The binder covered a mixed surface on a PRELI/MSF1 domain-containing protein from the fungal family Herpotrichiellaceae. It spanned an early helix and its adjoining loop, a stretch of strands and turns, and a helix near the C-terminus, with charged side chains lying among hydrophobic ones. No binder here was made or tested, and all structures and binding effects were computed.

The target sequence, possibly one domain of a longer protein: MKIFSSSYTFDYSWEEVSTNNWRKYCPWNEKAPHVLAVDTVSRHVDAQTGILRTERLITCQQNAPKWILSILGGETTSYVYEVSYVDPGSQKVTMCSTNLTWSNLLECRETVVYQASSTNPKEKTEFNQQAKIVALCGGWQKIRTKIEEASVERFRENAARGREGFEMVLEMSRRVFGEERQRLKAGVPLNL

The starting design, a 63-residue minibinder: MSEEEKKEKRKYIAKLYEKYIDNYFKLDKAFFKPKIKNKRIIKKLVRVEVFLEYLLEKFSKLK

Predicted structure:
């Protein structure tokens, strides 16, 4: 098993991050060309807690190195299953992802947490990411370890690009929606 | 307000939130379609977003 961990501070409020998380793979994100489709499988709001639980299926173009493809098999697409929790009470988004493609040969589990900053929640959101990678394929332990090492390095590189892409979405969201948000929040409160 | 009344109001707000979050996703999908870029969709998206924030604020006050 190999583990990747990363942390980062976004200079955006939790409200901005939690809202834009849903459009993370939209066309404003120039760092995710490998994402072919995002399909919502289910969505439900818990009446007791207010937590929004969403299941998504993410379809990606397969781009693993040739030597990994020769060992695990070549496929043109890969599928990732994601469960997310938006908890407004704690101002926290938790995203848990796992690969469906090669799941009997290679397990990749990712947990991402976006948490409102404890000191500056209106301007900053803390990002924490962990991935666990386990080669389950038969054969030599040395080969399994090399697959895990290569997969962690690919994940590290993609994680950096992923944060950069999400920052592009957050910036564009401010540009496109910012004026209207300010106008509406300065105007009349919504009443039920 | 009794705990029973709070529970019923939380259920109502949660159902509204679920309905409006579904509407938000439909609007967001339409916004990114080719040839559909206008200020009216931007206004609708922001209005639903602000309303969702208001619903969450109301929900938190019932705890």
């Amino acid at each position: 098993m190999k583990i990747f961990s990363s942390s980062y501070t976004f200079d955006y409020s939790w409200e901005e991050v939690s809202t834009n998380n849903w459009r993370k793979y939209c066309p404003w994100n120039e760092k995710a060309p490998h994402v072919l489709a995002v399909d919502t499988v289910s969505r439900h709001v818990d009446a007791q807690t207010g937590i929004l639980r969403t299941e998504r299926l993410i379809t990606c173009q397969q781009n693993a190195p040739k030597w990994i493809l020769s060992i695990l098999g070549g496929e043109t697409t890969s599928y990732v299953y994601e469960v997310s929790y938006v908890d407004p009470g704690s101002q926290k988004v938790t995203m848990c992802s796992t690969n469906l493609t090669w799941s009997n040969l290679l397990e990749c589990r990712e947990t991402v947490v976006y948490q409102a900053s404890s000191t500056n929640p209106k301007e900053k959101t803390e990002f924490n990411q962990q991935a666990k990678i386990v080669a389950l394929c038969g054969g030599w332990q040395k080969i399994r370890t090399k697959i895990e090492e290569a997969s962690v390095e690919r994940f590290r590189e993609n994680a950096a690009r992923g944060r950069e892409g999400f920052e592009m979405v957050l910036e564009m969201s401010r540009r496109v929606f910012g004026e209207e948000r300010q106008r509406l929040k300065a105007g009349v409160p919504l009443n039920l | 307000m009794s705990e029973e009344e709070k529970k019923e109001k939380r259920k109502y707000i949660a159902k509204l939130y679920e309905k409006y979050i579904d509407n938000y996703f439909k609007l967001d999908k339409a916004f990114f379609k080719p040839k559909i870029k206008n200020k009216r969709i931007i206004k609708k998206l922001v209005r639903v977003e602000v309303f969702l924030e208001y619903l969450l604020e109301k929900f938190s006050k019932l705890k």

The binder's first helix ran from target Ala47 and Val45, past Arg43 and Arg23, to Trp28. Its second followed target Val176 through Leu184 and ended near Pro88. Each variant was made from the best design so far, the incumbent, and compared with it.

The I21Y variant, set against the starting design, was a weaker predicted binder of the target. Ile21, in the first helix, had rested against target Arg43, whereas the tyrosine lay against Leu52 instead. The larger, more rigid ring may have been unable to fit beside the arginine's aliphatic stem.

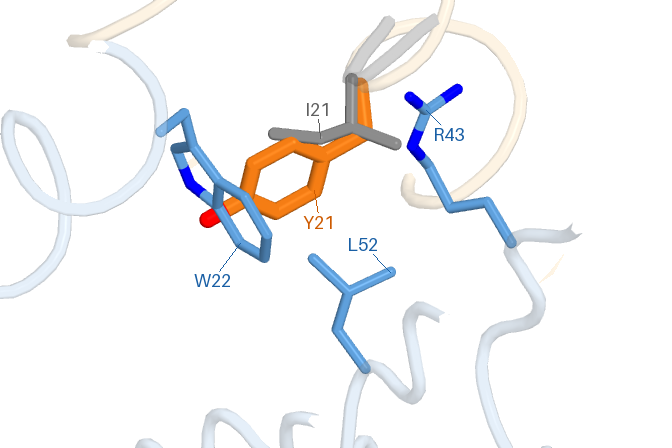
I21Y beside target Trp22, Arg43 and Leu52, with the old side chain in gray, the new one in orange and target residues in blue. Dashes in these pictures mark polar contacts in a single prediction; the description keeps to bonds found in a majority of the models.

With K11R, the binder's affinity was expected to hold steady. Lys11, early in the first helix, had only grazed target Ala47, and the arginine settled against it more fully. The replacement kept the positive charge, and a little more contact with an alanine apparently added too little to matter. Lys11 stayed.

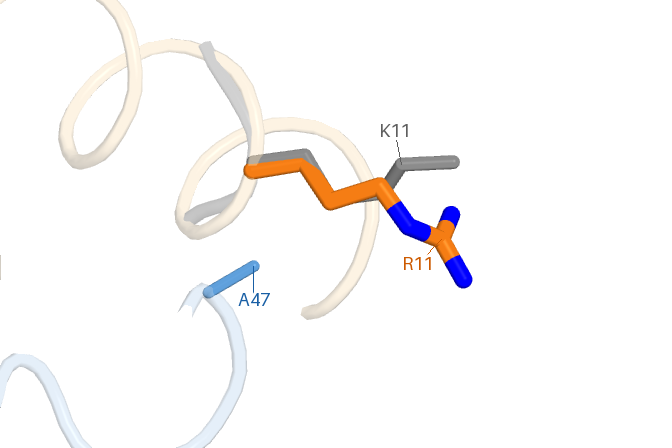
K11R beside target Ala47.

L55K left the binder holding the target far less tightly in the prediction. Leu55, in the second helix, had made no consistent contact with the target, and the variant could not be placed reliably, so contacts did not explain the loss. The leucine may have supported the binder's own fold, which a charged side chain could disturb.

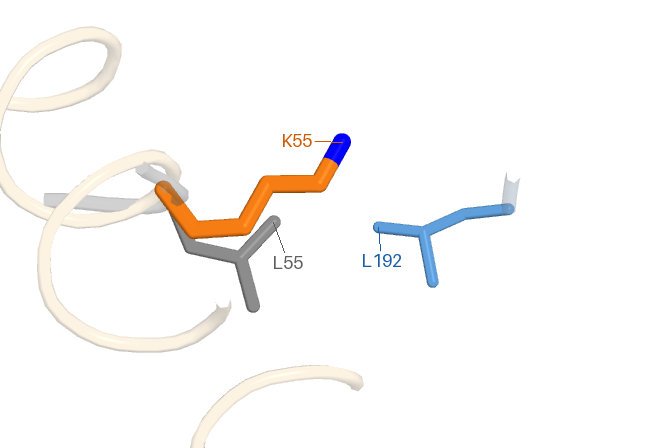
L55K with target Leu192.

As far as predicted binding went, K43R+Y54R was neutral. In the second helix, Arg43 leaned on target Glu180 as the binder's lysine had. Tyr54 had lacked a regular partner, but Arg54 hydrogen-bonded to the backbone of target Val188 and touched Leu190. These contacts with the possibly mobile tail brought the pair no net benefit, and neither replacement was kept.

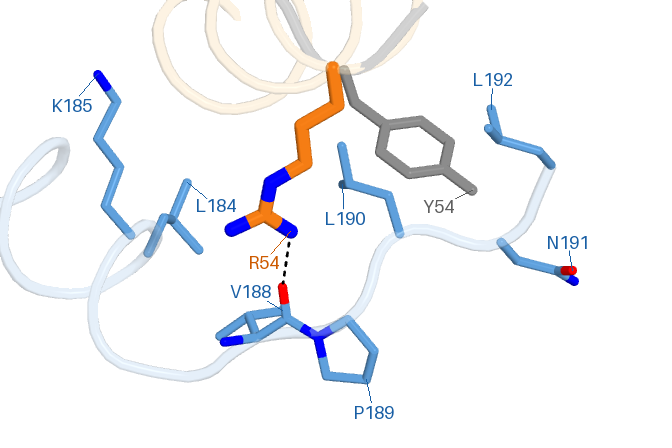
Y54R beside the target's C-terminal residues, including Val188, Leu190 and Leu192.

The I42E variant was modelled as equivalent to the incumbent in binding. Ile42, in the second helix, had covered target Val176 and Phe177, while the glutamate retained only Phe177. Binder Phe31 lost target Trp28, though binder Tyr24 gained Trp22 and a hydrogen bond to the Thr19 backbone. Position 42 seemed peripheral enough to let a carboxylate face solvent. The isoleucine remained.

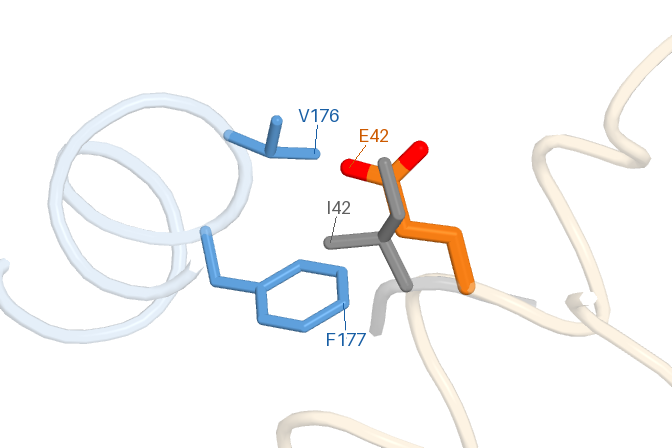
I42E beside target Val176 and Phe177.

When the binder carried D28L+Y54L, its computed affinity fell sharply. Asp28, in the first helix, had formed a salt bridge with target Arg23; leucine still touched the arginine but could not pair with its charge. Leu54 reached target Leu190, and binder Glu49 took up a salt bridge with Arg23 while losing its hydrogen bond to Thr19. Removing the aspartate was a plausible cause, especially as position 54 had tolerated arginine, but neither replacement was tried alone.

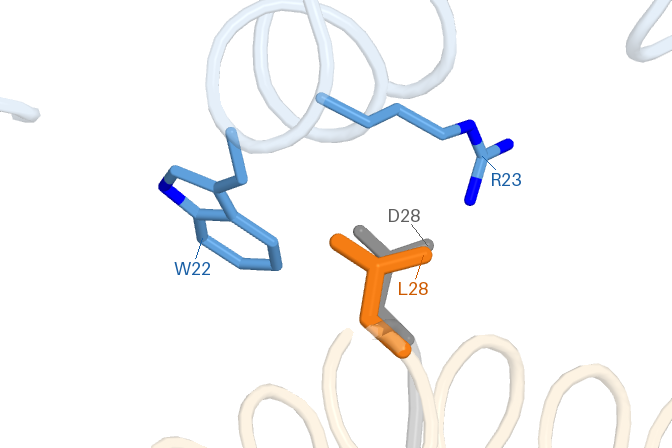
D28L beside target Trp22 and Arg23.

A14G was predicted to leave the binder attached less tightly. The methyl group of Ala14, in the first helix, had sat against target Ala47, whereas glycine merely brushed Val45. Binder Glu18 also lost its hydrogen bonds to target His44 and the Val45 backbone. Glycine offers little packing surface and favors helices less than alanine does, and either could have loosened this end of the interface.

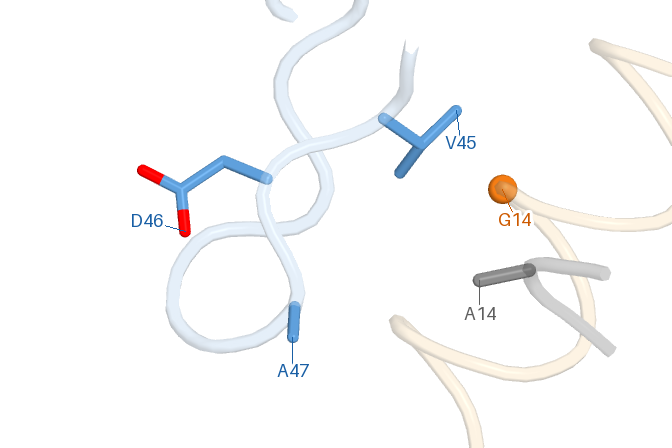
A14G beside target Val45, Asp46 and Ala47.

For modelled binding to the target, V50F was beneficial, and this variant became the incumbent. Val50, midway along the second helix, had touched target Leu184 and Leu190. Phenylalanine kept Leu184, gave up Leu190 and extended over Arg181 and Lys185, whose long stems offer nonpolar surface. Binder Glu53 lost its salt bridges to those same basic residues, suggesting that the broader hydrophobic cover was worth more than the exposed ion pairs.

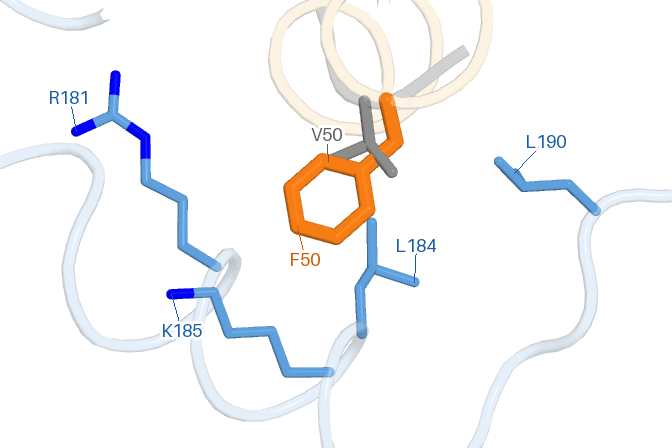
V50F beside target Arg181, Leu184, Lys185 and Leu190.

Set against the new incumbent, the F59S variant was a weaker binder in the model. Phe59, late in the second helix, had lain across the target turn from Ala47 to Gly50, while serine touched Pro88 instead. Nearby, binder Ala14, Tyr17 and Glu18 lost their packing against target Ala47, Val45 and His44, respectively. The ring appeared to help seat both helices at this end, a job for which serine was probably too small.

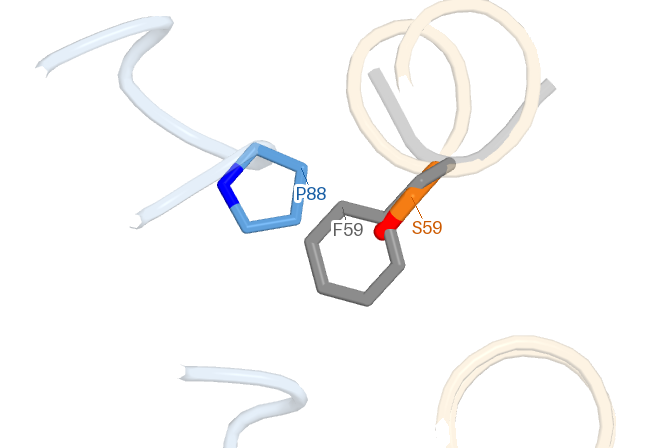
F59S beside target Pro88, with the old binder superimposed on the new pose.

Given F25N+L56I, the binder's predicted affinity rose, and both replacements passed into the incumbent alongside V50F. Phe25, in the first helix, had pressed against target Trp22 and Arg43; asparagine gave up that packing and hydrogen-bonded to Arg43. In the second helix, Ile56 met target Pro88 as leucine had, and binder Tyr17 and Glu49 gained contact with target Leu52 and Thr19, respectively. An amide is a natural partner for arginine, but the gain could not be assigned to either replacement alone.

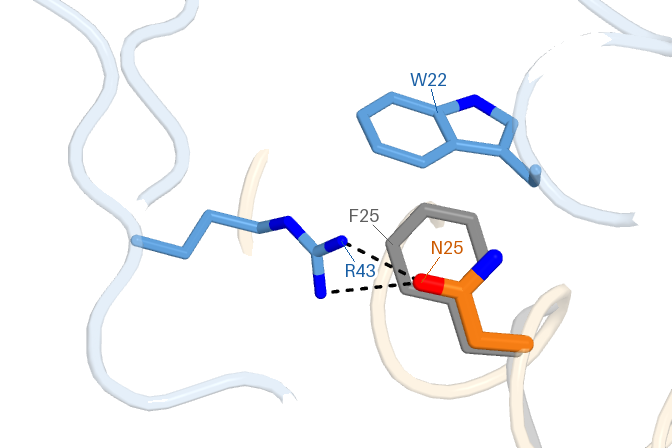
F25N beside target Trp22 and Arg43.

By prediction, L45F left the binder gripping the target much less tightly. Leu45, in the second helix, had nestled against target Phe177, and with phenylalanine no dependable binding arrangement emerged. Since both side chains are hydrophobic, the likely problem was shape: the space seemed to fit a leucine but not a broad, flat ring.

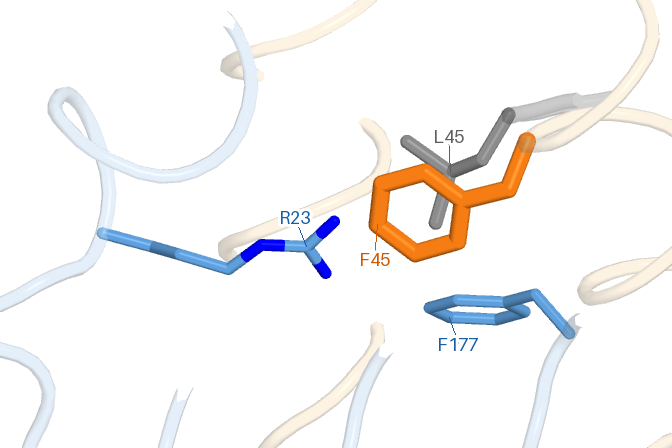
L45F with target Arg23 and Phe177.

As far as computed binding went, V46R was severely detrimental. Binder Val46 had sat among Phe177, Glu180, Arg181 and Leu184 of the target's C-terminal helix, and the variant's position on the target became uncertain. Although Glu180 offered an opposite charge, a long, charged side chain probably could not be accommodated in so enclosed a site.

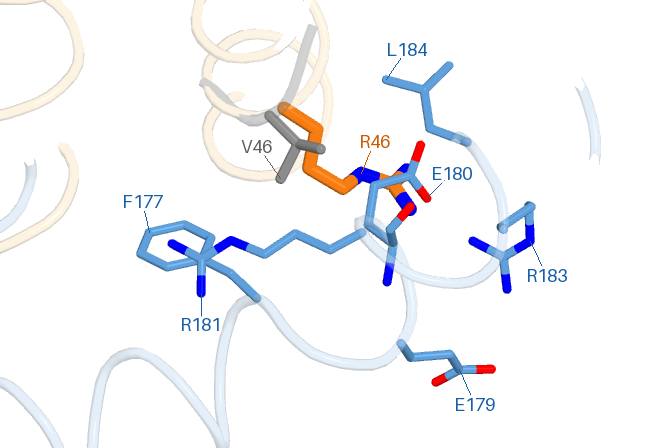
V46R near target Phe177, Glu180, Arg181 and Leu184, with the variant superimposed on the earlier design's pose.

The S60H variant was expected to bind about as well as the incumbent. Ser60, near the end of the second helix, had no lasting target contact, and histidine only skimmed target Thr49, Pro88 and Gly89. Such glancing contact at the rim presumably buried little surface, and the serine was retained.

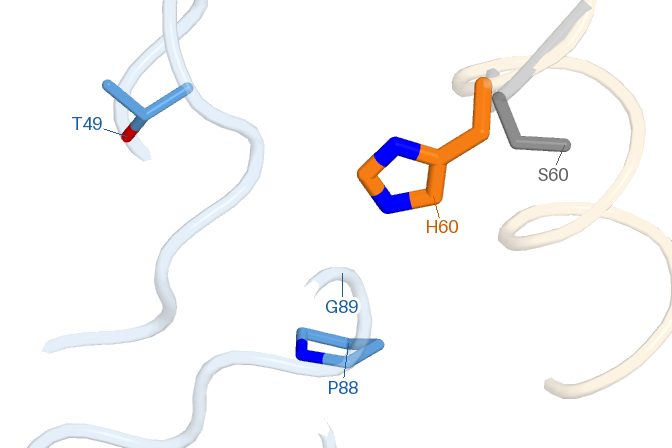
S60H beside target Thr49, Pro88 and Gly89.

With N25Q in the binder, modelled affinity stayed level. Glutamine preserved the asparagine's hydrogen bond to target Arg43, and its longer chain also reached Trp22. Either amide seemed able to serve the arginine, while renewed contact with the tryptophan gave no evident advantage. Asn25 was kept.

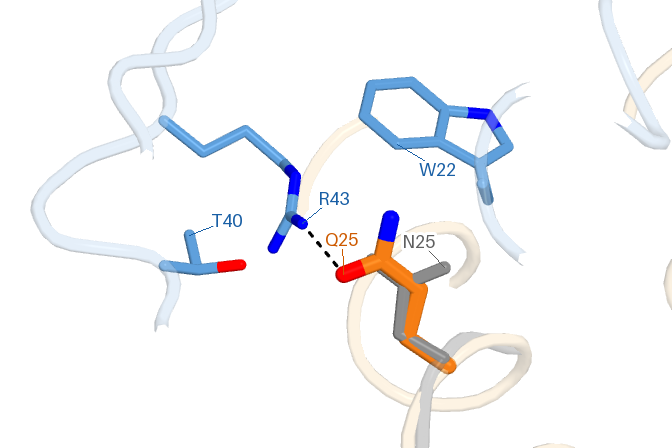
N25Q beside target Trp22, Thr40 and Arg43.

E53Q was predicted to leave the binder holding on about as tightly. Glu53, in the second helix, had lost its salt bridges when Phe50 arrived and now made only faint contact with target Glu15, as did the glutamine. Removing a negative charge near another might have helped, but the two were probably too loosely associated for it to count. The incumbent stood.

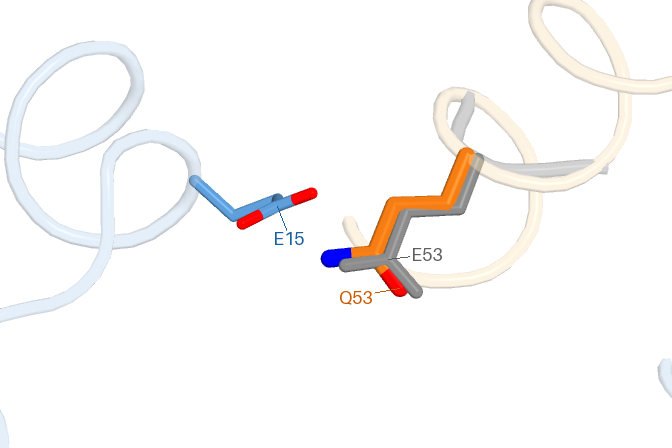
E53Q beside target Glu15.

In terms of predicted binding, I21V was neutral and was not adopted. Binder Ile21 by now touched target Arg43 and Leu52; valine kept both and added Trp22. Together with the poorer result for tyrosine in the starting design, this suggested that the site suited a compact, branched aliphatic side chain.

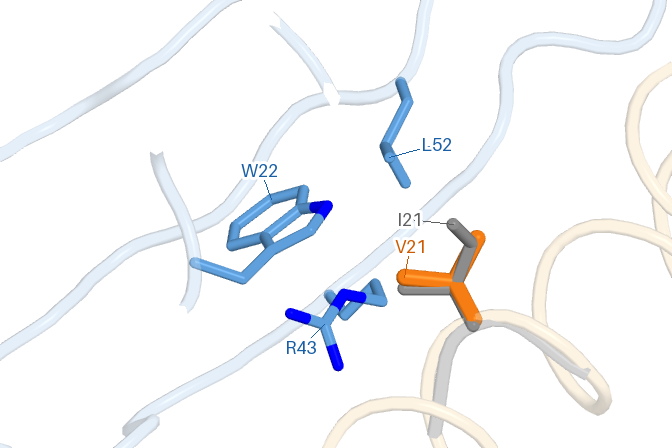
I21V beside target Trp22, Arg43 and Leu52.

The V46D variant was a far weaker predicted binder than the incumbent. Where valine had fitted among target Phe177, Glu180, Arg181 and Leu184, aspartate yielded no trustworthy model of the complex. Aspartate is close to valine in size, and arginine had fared similarly with the opposite charge, so the likeliest common cause was burying a charge in a nonpolar site.

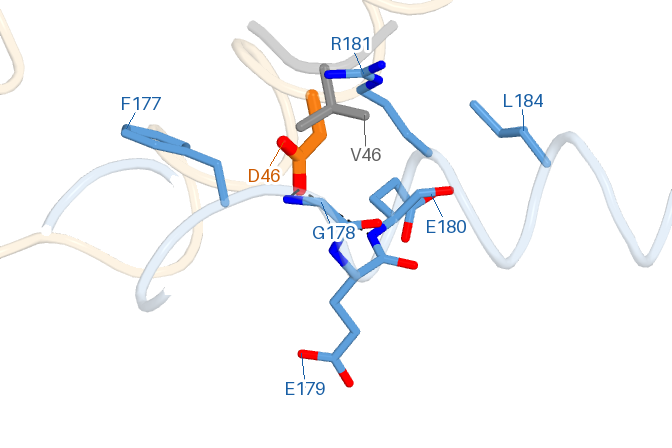
V46D near target Phe177, Glu180, Arg181 and Leu184, with the variant superimposed on the earlier design's pose.

The best design overall carried F25N+V50F+L56I. It was predicted to bind better than the start, and its interface was modelled with confidence.

Its sequence: MSEEEKKEKRKYIAKLYEKYIDNYNKLDKAFFKPKIKNKRIIKKLVRVEFFLEYLIEKFSKLK

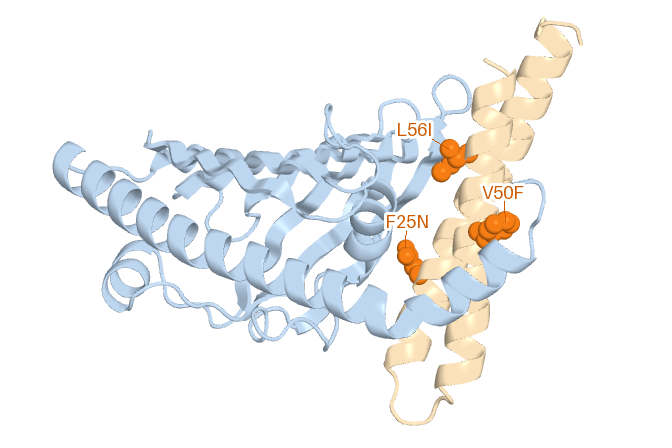
The whole final complex, with the target in pale blue, the binder in pale orange and the side chains that differ from the start as orange spheres.

Against the target's C-terminal helix, the predictions favored closely fitted hydrophobic residues: leucine at binder position 45 on Phe177, valine at 46 between Phe177 and Leu184, and phenylalanine at 50 over Leu184. At the other end, they favored the binder's Phe59 across the turn from Ala47 to Gly50, its Ala14 against Ala47, and isoleucine or valine at 21 beside Arg43 and Leu52.

The best predicted design met the target's arginines with polar partners: binder Asp22 and Asn25 for Arg43, Asp28 for Arg23 and Glu49 for Arg181. Glutamine served equally at 25, although the cases for an amide there and an acid at 28 rested on paired replacements. Binder Phe31 and Phe32 covered target Trp28 but were never varied.

The predictions argued against either charge at binder position 46, an aromatic ring at 21 or 45, glycine at 14, serine at 59, the D28L+Y54L combination and lysine at 55, even though Leu55 had no regular target contact. Positions 11, 42, 53 and 60, and the pair 43 and 54, accepted polar or charged replacements with little predicted effect, so the models favored a good fit within the interface over added contacts at its rim.